Designing a minibinder against a glycerol-3-phosphate responsive antiterminator

A site that mixes strand backbone, hydrophobic patches and charged side chains poses a compound problem: a binder must supply hydrogen bonds, cover nonpolar surface and accommodate charges, all from one fold. Here the site belongs to a glycerol-3-phosphate responsive antiterminator from Pseudomonadota, and the binder has 63 residues.

The target sequence, possibly one domain of the protein, is: MITLLAKADKYVIVNIDSCNGLSQDKGGIDYIAETGAMGLLSTRLQTVQRAKKSGLVTMQKIFVTDRSTWLRSLHALEQSEPDYVQLMPAPMLAMLPQADRQRLPPIVASGFVSNEAQIRAALASGATAVSSSDSALWNLPLSSQ

The starting binder is: MMSEAARRLEERVRRALESGGGDEAAAEARARRGSEIIIYLDDGRLRYAPIVIAALEEALRLQ

Computed backbone of the complex, before any changes:
């Protein structure tokens, strides 16, 4: 469980939006904190705000699919003030005006990243980190080398 | 703008990297469908962070 990860000094951020049976109120967020998770990820402004009050590390997921969605996301982030933003899809980061990128919390770029060159491109565009579930990245010769 | 929780996480990440925690987190993420690893740049080198993003159901199965 999350307890095993915490014992090994590994840190879990829970994507609460994928938890269909869990209310995203104070009770649901406190449950996540009690599992030993260090933080949570959500697309929802109110969930991020509640998680901050519970002392969790907060990451808000946003999608950059068009200008109107982007502008709504910027407005939401100004209200929620998460510790990190997960920005999907990662390649869109380079297309954002620099002034807008500077308004974001530290950026974790996600999606459409499957090789080292794509990781480095996202970081060069201003991401602090890249996140991925793509199995193509499992065998990269990173810090273990 | 960084919360106290986030500042403490960054400190713990730094210490965990000295003991190979990034590789362990990556291994756990590989074992679980839908989990995400985090990769960052340190001194020109790409490294795995000792952090996994997981759906709650998958996180509970890691036990």
């Amino acid at each position: 469980m999350i307890t095993l990860l915490a014992k090994a000094d590994k840190y879990v951020i829970v994507n609460i939006d994928s938890c269909n049976g869990l209310s995203q109120d104070k009770g649901g967020i406190d449950y996540i904190a009690e599992t030993g998770a260090m933080g949570l990820l959500s697309t929802r402004l109110q969930t991020v705000q509640r998680a901050k009050k519970s002392g969790l590390v907060t990451m808000q997921k946003i999608f950059v699919t068009d200008r109107s969605t982007w502008l709504r996301s910027l407005h939401a982030l100004e209200q929620s003030e998460p510790d990190y933003v997960q920005l999907m899809p990662a390649p869109m980061l380079a297309m954002l005006p620099q002034a807008d990128r500077q308004r974001l919390p530290p950026i974790v770029a996600s999606g459409f990243v499957s090789n080292e060159a794509q990781i480095r491109a996202a970081l060069a565009s201003g991401a602090t980190a890249v996140s991925s579930s793509d199995s193509a990245l499992w065998n990269l010769p990173l810090s273990s080398q | 703008m960084m919360s106290e929780a986030a500042r403490r996480l960054e400190e713990r990440v730094r210490r965990a990297l000295e003991s190979g925690g990034g590789d362990e987190a990556a291994a756990e993420a590989r074992a679980r469908r839908g989990s995400e690893i985090i990769i960052y740049l340190d001194d020109g080198r790409l490294r795995y962070a000792p952090i996994v993003i997981a759906a709650l159901e998958e996180a509970l199965r890691l036990q």

The binder's first strand pairs with target Val130 and Ser132, and its third with target Tyr11, Ile13 and Asn15, while its helices and middle strand add side-chain contacts. Every structure and effect described here is computed rather than measured, with rankings drawn from a model's assessment of the predicted interface. Each variant is made from, and compared with, the best design so far, and mutations are always in the binder.

What does arginine in place of Ile37 do? The variant ranks worse. This first-strand position keeps its backbone hydrogen bond with target Ser132 and now reaches target Trp138, but binder Ala5 and Tyr40 lose their packing. The new contact apparently fails to offset the disturbance.

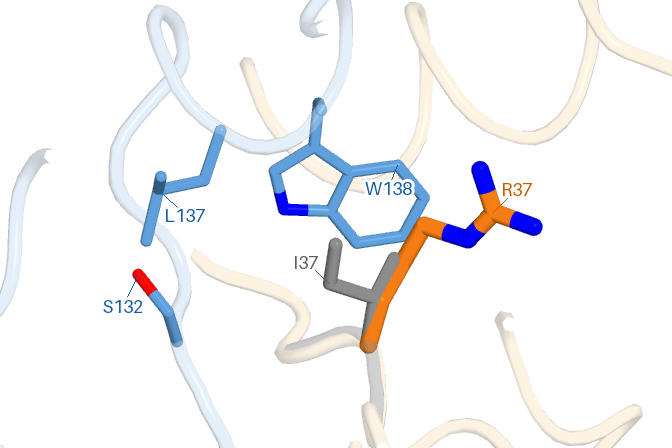
Arginine in place of Ile37 near target Ser132 and Trp138, with the old side chain gray, the new one orange and target residues blue. The close-ups each come from a single predicted structure, whose polar contacts are dashed; some don't hold up in repeat predictions, and the text doesn't count them.

How about leucine in place of Ile37, with tryptophan in place of Arg45? The pair underperforms in silico. Ile37 had paired with target Ser132, while Arg45, on the second strand, only grazed target Gln145. The variant cannot be placed reliably on the target, so contacts offer no explanation.

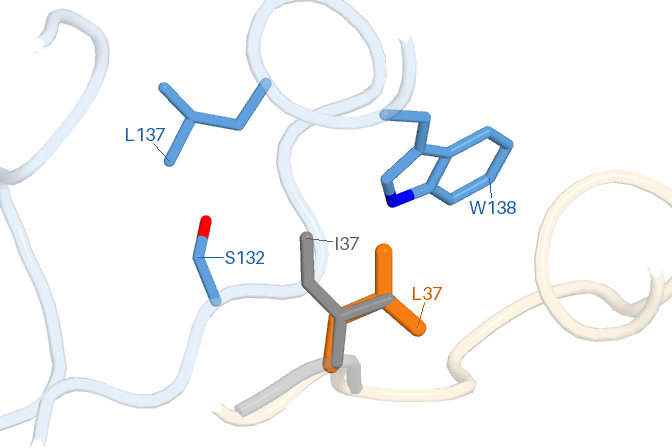
Leucine in place of Ile37, with target Ser132, Leu137 and Trp138.

Does serine in place of Ala6 matter? It ranks about the same and is not kept. Both small side chains rest against target Asp83 from the first helix, and the added hydroxyl finds no new hydrogen bond to the target.

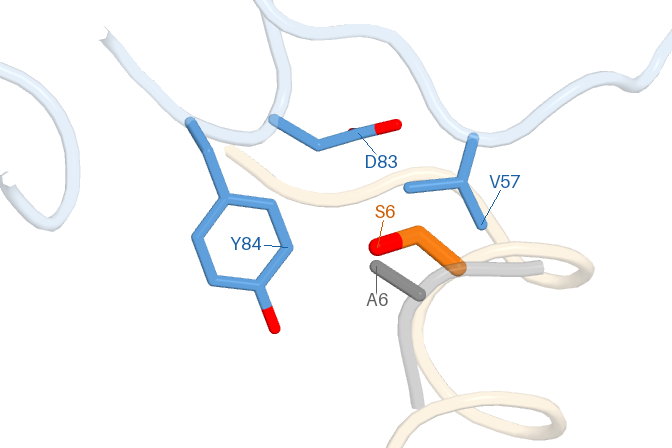
Serine in place of Ala6, with target Val57, Asp83 and Tyr84.

What follows from lysine in place of Glu28 and arginine in place of Glu57? The design ranks far worse. Glu28, in the second helix, had packed against target Leu5, and Glu57, in the third, had brushed target Ser18 to Asn20. No dependable arrangement emerges afterward, and neither charge reversal can be blamed separately.

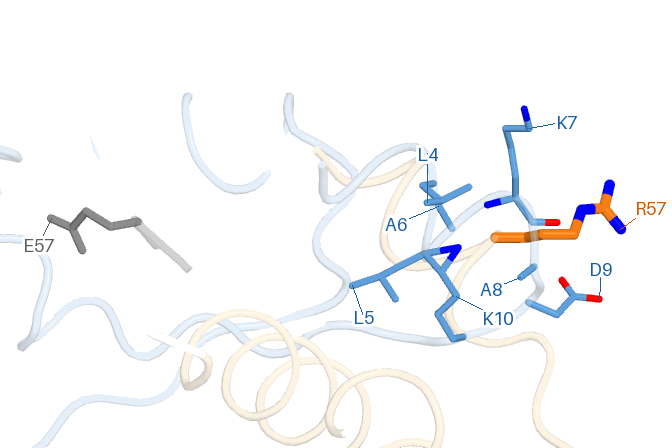
Arginine in place of Glu57, with the variant laid onto the earlier pose and target Leu4 through Lys10 drawn.

How does glutamate in place of Pro50 fare? It underperforms badly in silico, leaving the binder's placement uncertain. The backbone of this loop proline had hydrogen-bonded to target Tyr11. Proline's ring restricts backbone motion, so it may hold the approach to the third strand in shape.

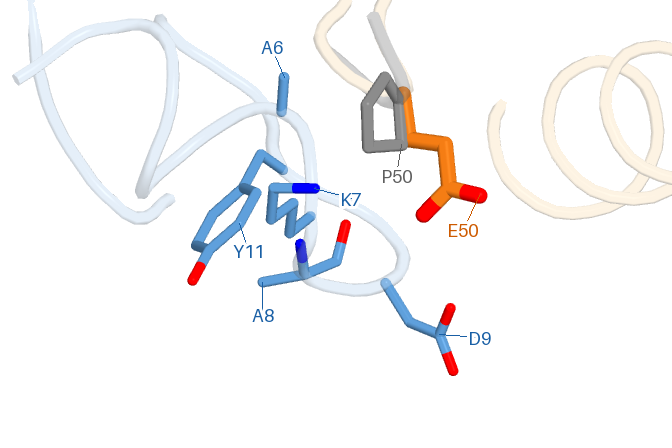
Glutamate in place of Pro50, with target Ala6 through Asp9 and Tyr11.

What is the effect of serine in place of Tyr40? This variant outperforms the starting design in silico and is carried forward. The first-strand tyrosine had lain against target Ala129, whereas serine just skims target Leu123. Binder Glu28 gains a salt bridge to target Lys10, and binder Glu36 trades hydrogen bonds with target Gln86 and Ser131 for backbone pairing with Ser132. Removing the ring may let the strand settle differently.

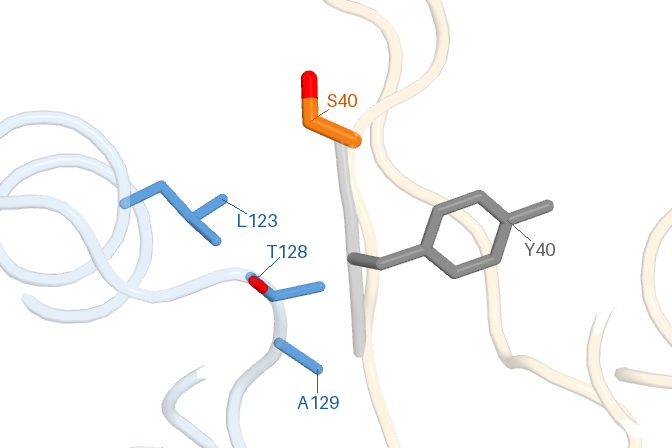
Serine in place of Tyr40, with target Leu123, Thr128 and Ala129.

What happens with valine in place of Ser35, valine in place of Ile38 and proline in place of Tyr48? Together they rank far worse. In the best design so far, Ile38 pairs with target Val130 and packs against Ile119 and Leu142, the latter also contacted by binder Tyr48. These interactions fade and the binder shifts, while position 35 stays peripheral. Proline, lacking a backbone NH, may also disrupt the second strand, though no mutation is isolated.

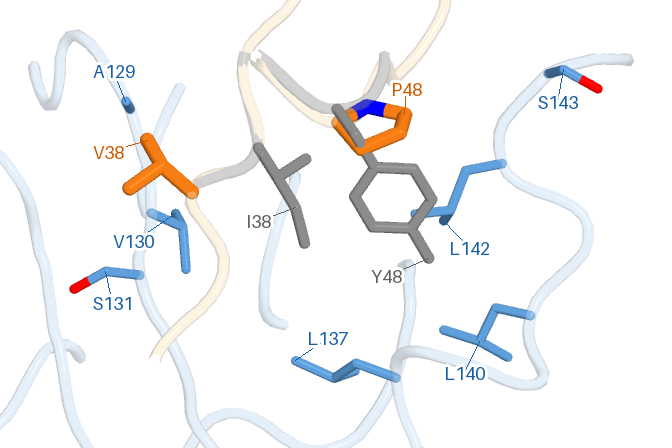
Valine in place of Ile38 and proline in place of Tyr48, with target residues including Val130 and Leu142.

And asparagine in place of Arg30, with proline in place of Ser35? The result ranks worse. The loop proline gains packing against target Ser133 and Trp138, but the second helix loses arginine's packing and hydrogen bond with that tryptophan, perhaps because asparagine is too short. The salt bridge to target Lys10 also disappears.

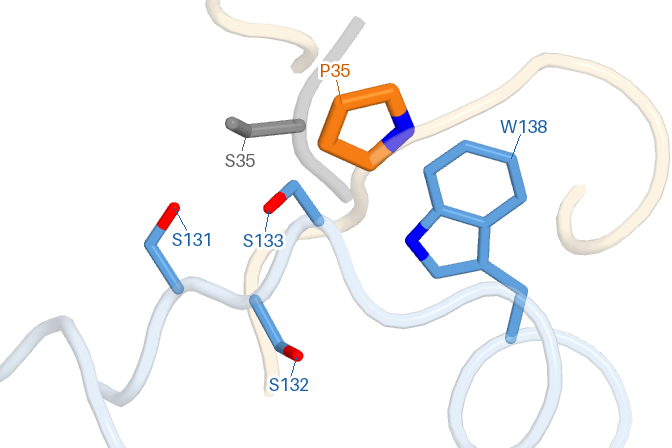
Proline in place of Ser35, with target Ser131 through Ser133 and Trp138.

Where does arginine in place of Gly21 leave the design? It underperforms in silico. A glancing contact from the second helix to target Asp9 becomes a salt bridge, yet binder Glu36 loses its backbone pairing, and binder Ile37 and Ile38 lose packing contacts. Those first-strand losses may outweigh the gain.

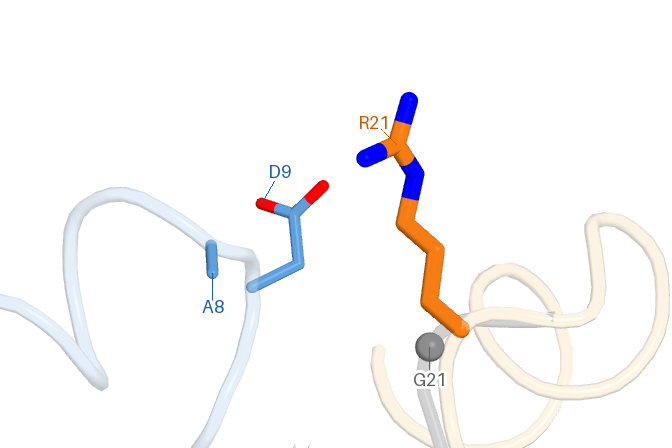
Arginine in place of Gly21, with target Ala8 and Asp9.

What comes of valine in place of Ser35, valine in place of Ile37 and leucine in place of Gln63? The variant ranks better, and all three are kept. Where the terminal glutamine made only faint contact, leucine nestles against target Val12, Thr35, Gly36 and Ala37, a patch suited to a nonpolar side chain. Binder Val37 pairs with target Ser132 where isoleucine had packed against Ser131, and binder Val35 stays peripheral. Binder Glu36 regains its bonds to target Gln86 and Ser131. The credit belongs to the set.

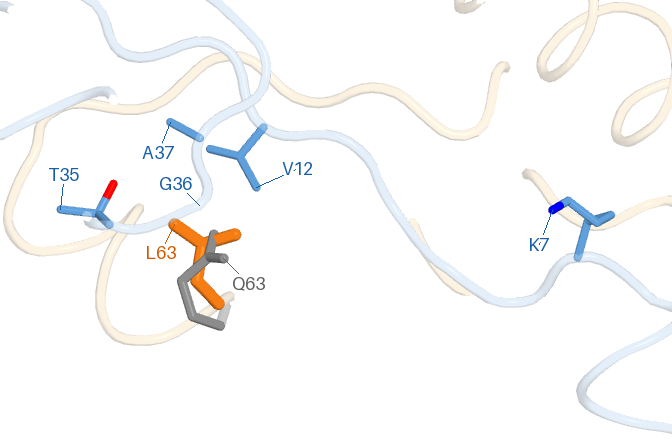
Leucine in place of Gln63, with target Lys7, Val12 and Thr35 through Ala37.

How does the design respond to alanine in place of Val13, tryptophan in place of Ile39 and proline in place of Ala55? It ranks far worse. Position 39, now the partner of target Val130, keeps that backbone bond but exchanges target Leu142 for Leu137 and Leu140. Binder Leu46 also loses target Leu142, suggesting that the large ring crowds this hydrophobic cluster. The other mutations make little contact but could affect the fold.

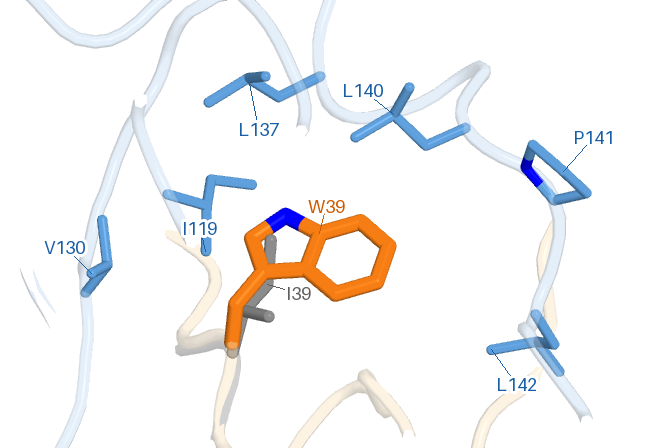
Tryptophan in place of Ile39, with target Ile119, Val130, Leu137, Leu140 and Leu142.

What about arginine in place of Gly21 alongside glutamate in place of Arg30? This combination underperforms severely in silico. Arg21, like the glycine, finds no lasting partner, and position 30 lets go of target Trp138. Arginine can lie favorably against an aromatic ring, a role the shorter, negative glutamate probably cannot fill.

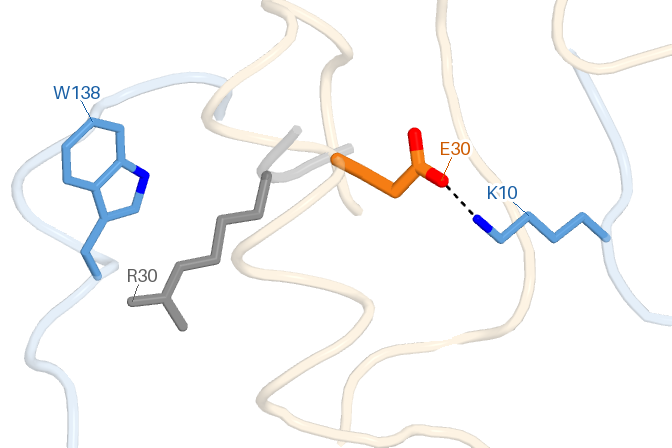
Glutamate in place of Arg30, with target Lys10 and Trp138.

How do glutamate in place of Asp23 and phenylalanine in place of Leu63 compare? They rank worse. The second-helix aspartate had hydrogen-bonded to target Ser144, while glutamate merely brushes Ser143. Phenylalanine keeps target Val12 and reaches Leu5 but gives up packing against Thr35 through Ala37. Either side chain may be too large for its old niche.

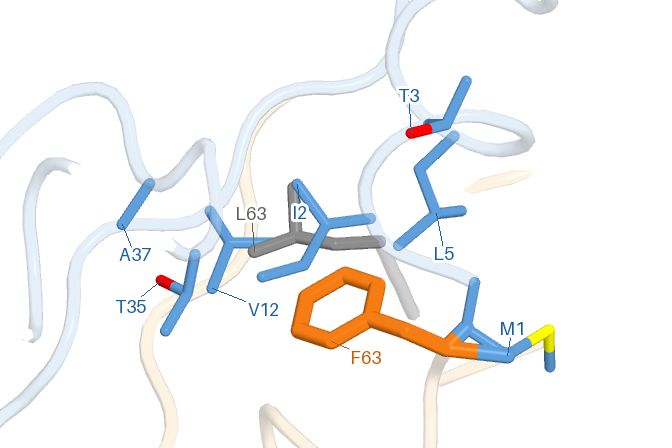
Phenylalanine in place of Leu63, with target Leu5, Val12, Thr35 and Ala37.

What results from lysine in place of Ala5, tyrosine in place of Glu28 and methionine in place of Leu60? The variant ranks far worse. Lysine adds a salt bridge from the first helix to target Asp83, but binder Ser3 loses its backbone bond to that aspartate, and binder Leu9 leaves target Tyr11. Position 28 moves from target Lys10 to Ile2, while position 60 keeps target Thr35. The displaced contacts seem to matter more than the added one.

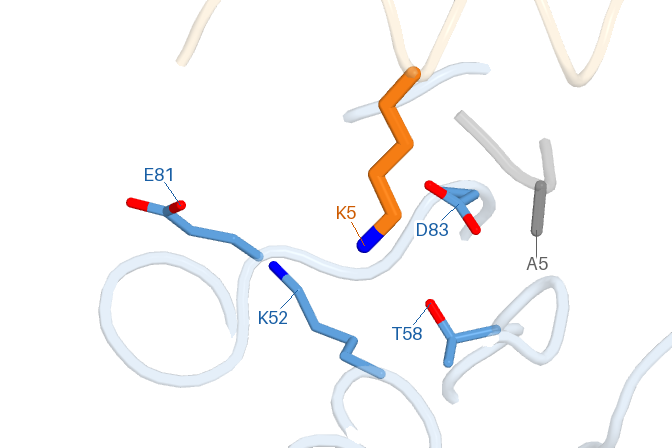
Lysine in place of Ala5, with the old binder laid onto the new pose and target Glu81 and Asp83 drawn.

Does arginine in place of Leu41 change the ranking? Yes, it ranks worse. The first-strand leucine had only skimmed target Arg120 and Leu123, and arginine actually packs against the latter, so the contacts do not explain the decline. Repulsion from target Arg120 is one possibility.

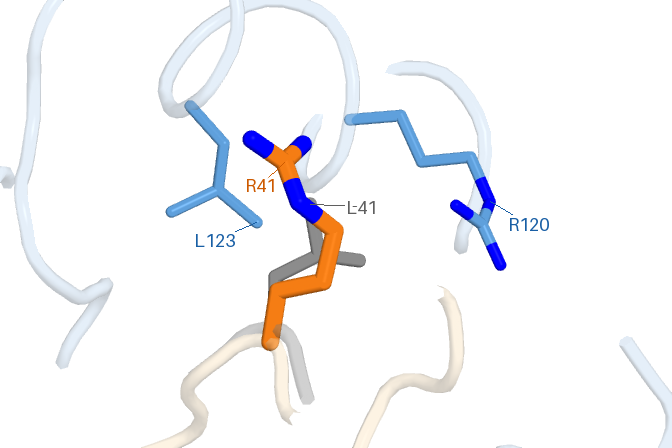
Arginine in place of Leu41, with target Arg120 and Leu123.

What does glutamate in place of Arg45 bring? It underperforms in silico by a wide margin. The arginine had lightly touched target Arg120, yet reversing its charge creates no salt bridge or other stable contact. Binder Gly44 loses its backbone hydrogen bond to target Arg120, so the mutation may unsettle the loop leading into the second strand.

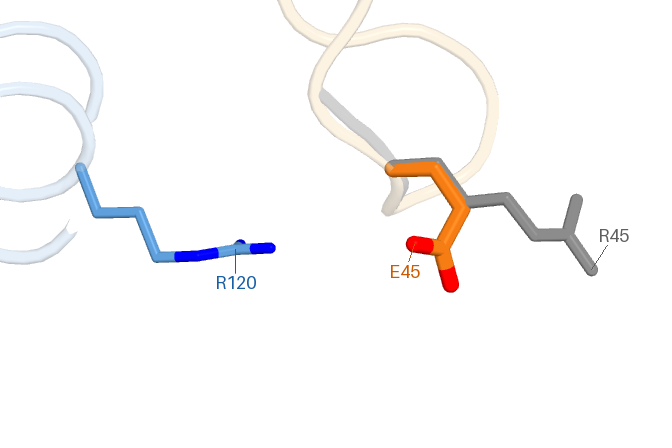
Glutamate in place of Arg45, with target Arg120.

How do glutamate in place of Asp23, lysine in place of Glu36 and valine in place of Arg47 fare together? They rank worse. Lysine pairs with target Ser132 and reaches Trp138, but forfeits glutamate's hydrogen bonds to target Gln86 and Ser131, plausibly because its charged amine cannot accept them. Position 23 loses target Ser144, position 47 loses target Gln145, and the binder shifts, so the cause may be shared.

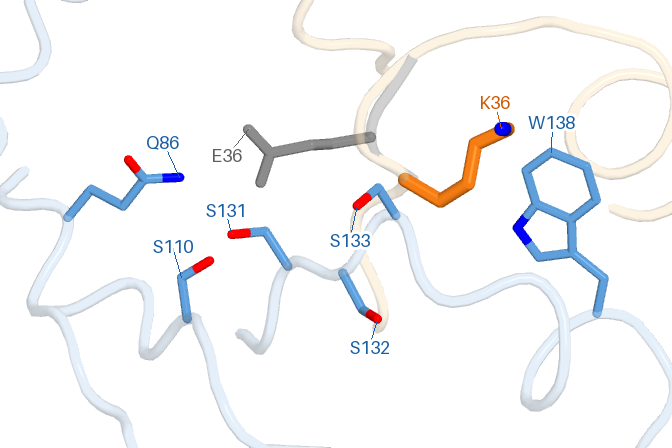
Lysine in place of Glu36, with target Gln86, Ser131, Ser132 and Trp138.

What happens with arginine in place of Gly21 and valine in place of Ala25? The pair greatly outperforms the best design so far in silico and is kept. Where glycine had no lasting contact, arginine hydrogen-bonds to the backbone of target Ala6, Ala8 and Asp9, despite the like charge of target Lys10 nearby. Valine, a helical turn away, packs against that lysine, which alanine hardly reached. Binder Val13 and Ile51 also close in on target Tyr11. Since the earlier Arg21 variants rank worse, its value probably depends on its surroundings, and valine is never tested alone.

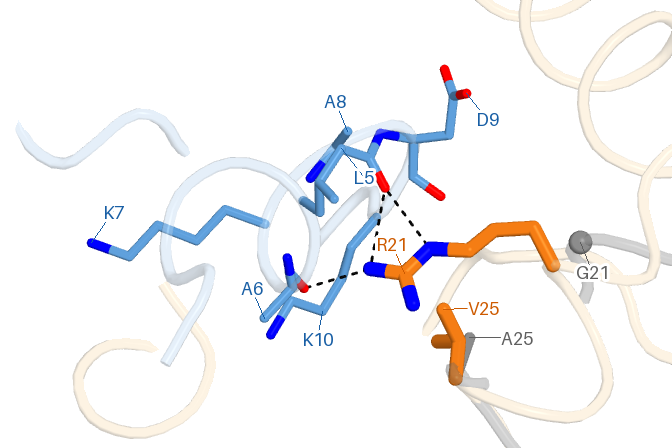
Arginine in place of Gly21 and valine in place of Ala25, with target Leu5 through Lys10.

This variant is the best overall. It carries Arg21, Val25, Val35, Val37, Ser40 and Leu63, ranks far better than the start, and has a confidently predicted interface.

Its sequence is: MMSEAARRLEERVRRALESGRGDEVAAEARARRGVEVIISLDDGRLRYAPIVIAALEEALRLL

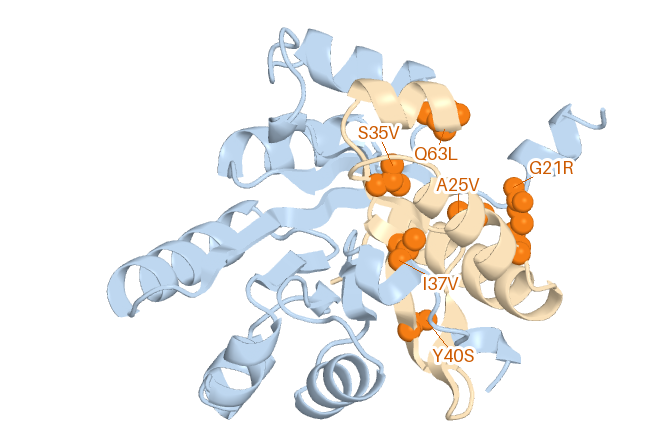
The final complex, with the target pale blue, the binder pale orange and side chains that differ from the start as orange spheres.

The predictions favor a binder anchored by backbone pairing, from positions 37 and 39 to target Ser132 and Val130, and from Pro50, Val52 and Ala54 to target Tyr11, Ile13 and Asn15. Around this they favor moderately sized aliphatic side chains: Ile39 and Leu46 against target Ile119 and Leu142, Leu9, Val13 and Ile51 around target Tyr11, and Leu63 beside target Val12. Position 40 does better with serine than tyrosine.

The favored charged residues have specific partners: Glu36 for target Gln86 and Ser131, Arg30 for target Trp138, Glu28 for target Lys10, and Arg21, accompanied by Val25, for the target backbone around Asp9. The predictions argue against arginine at 37 or 41 and glutamate at 45 or 50. Less certainly, because these mutations come in groups, they also discourage large aromatics at 39 or 63, proline at 48, and reversed charges at 28, 30 or 36.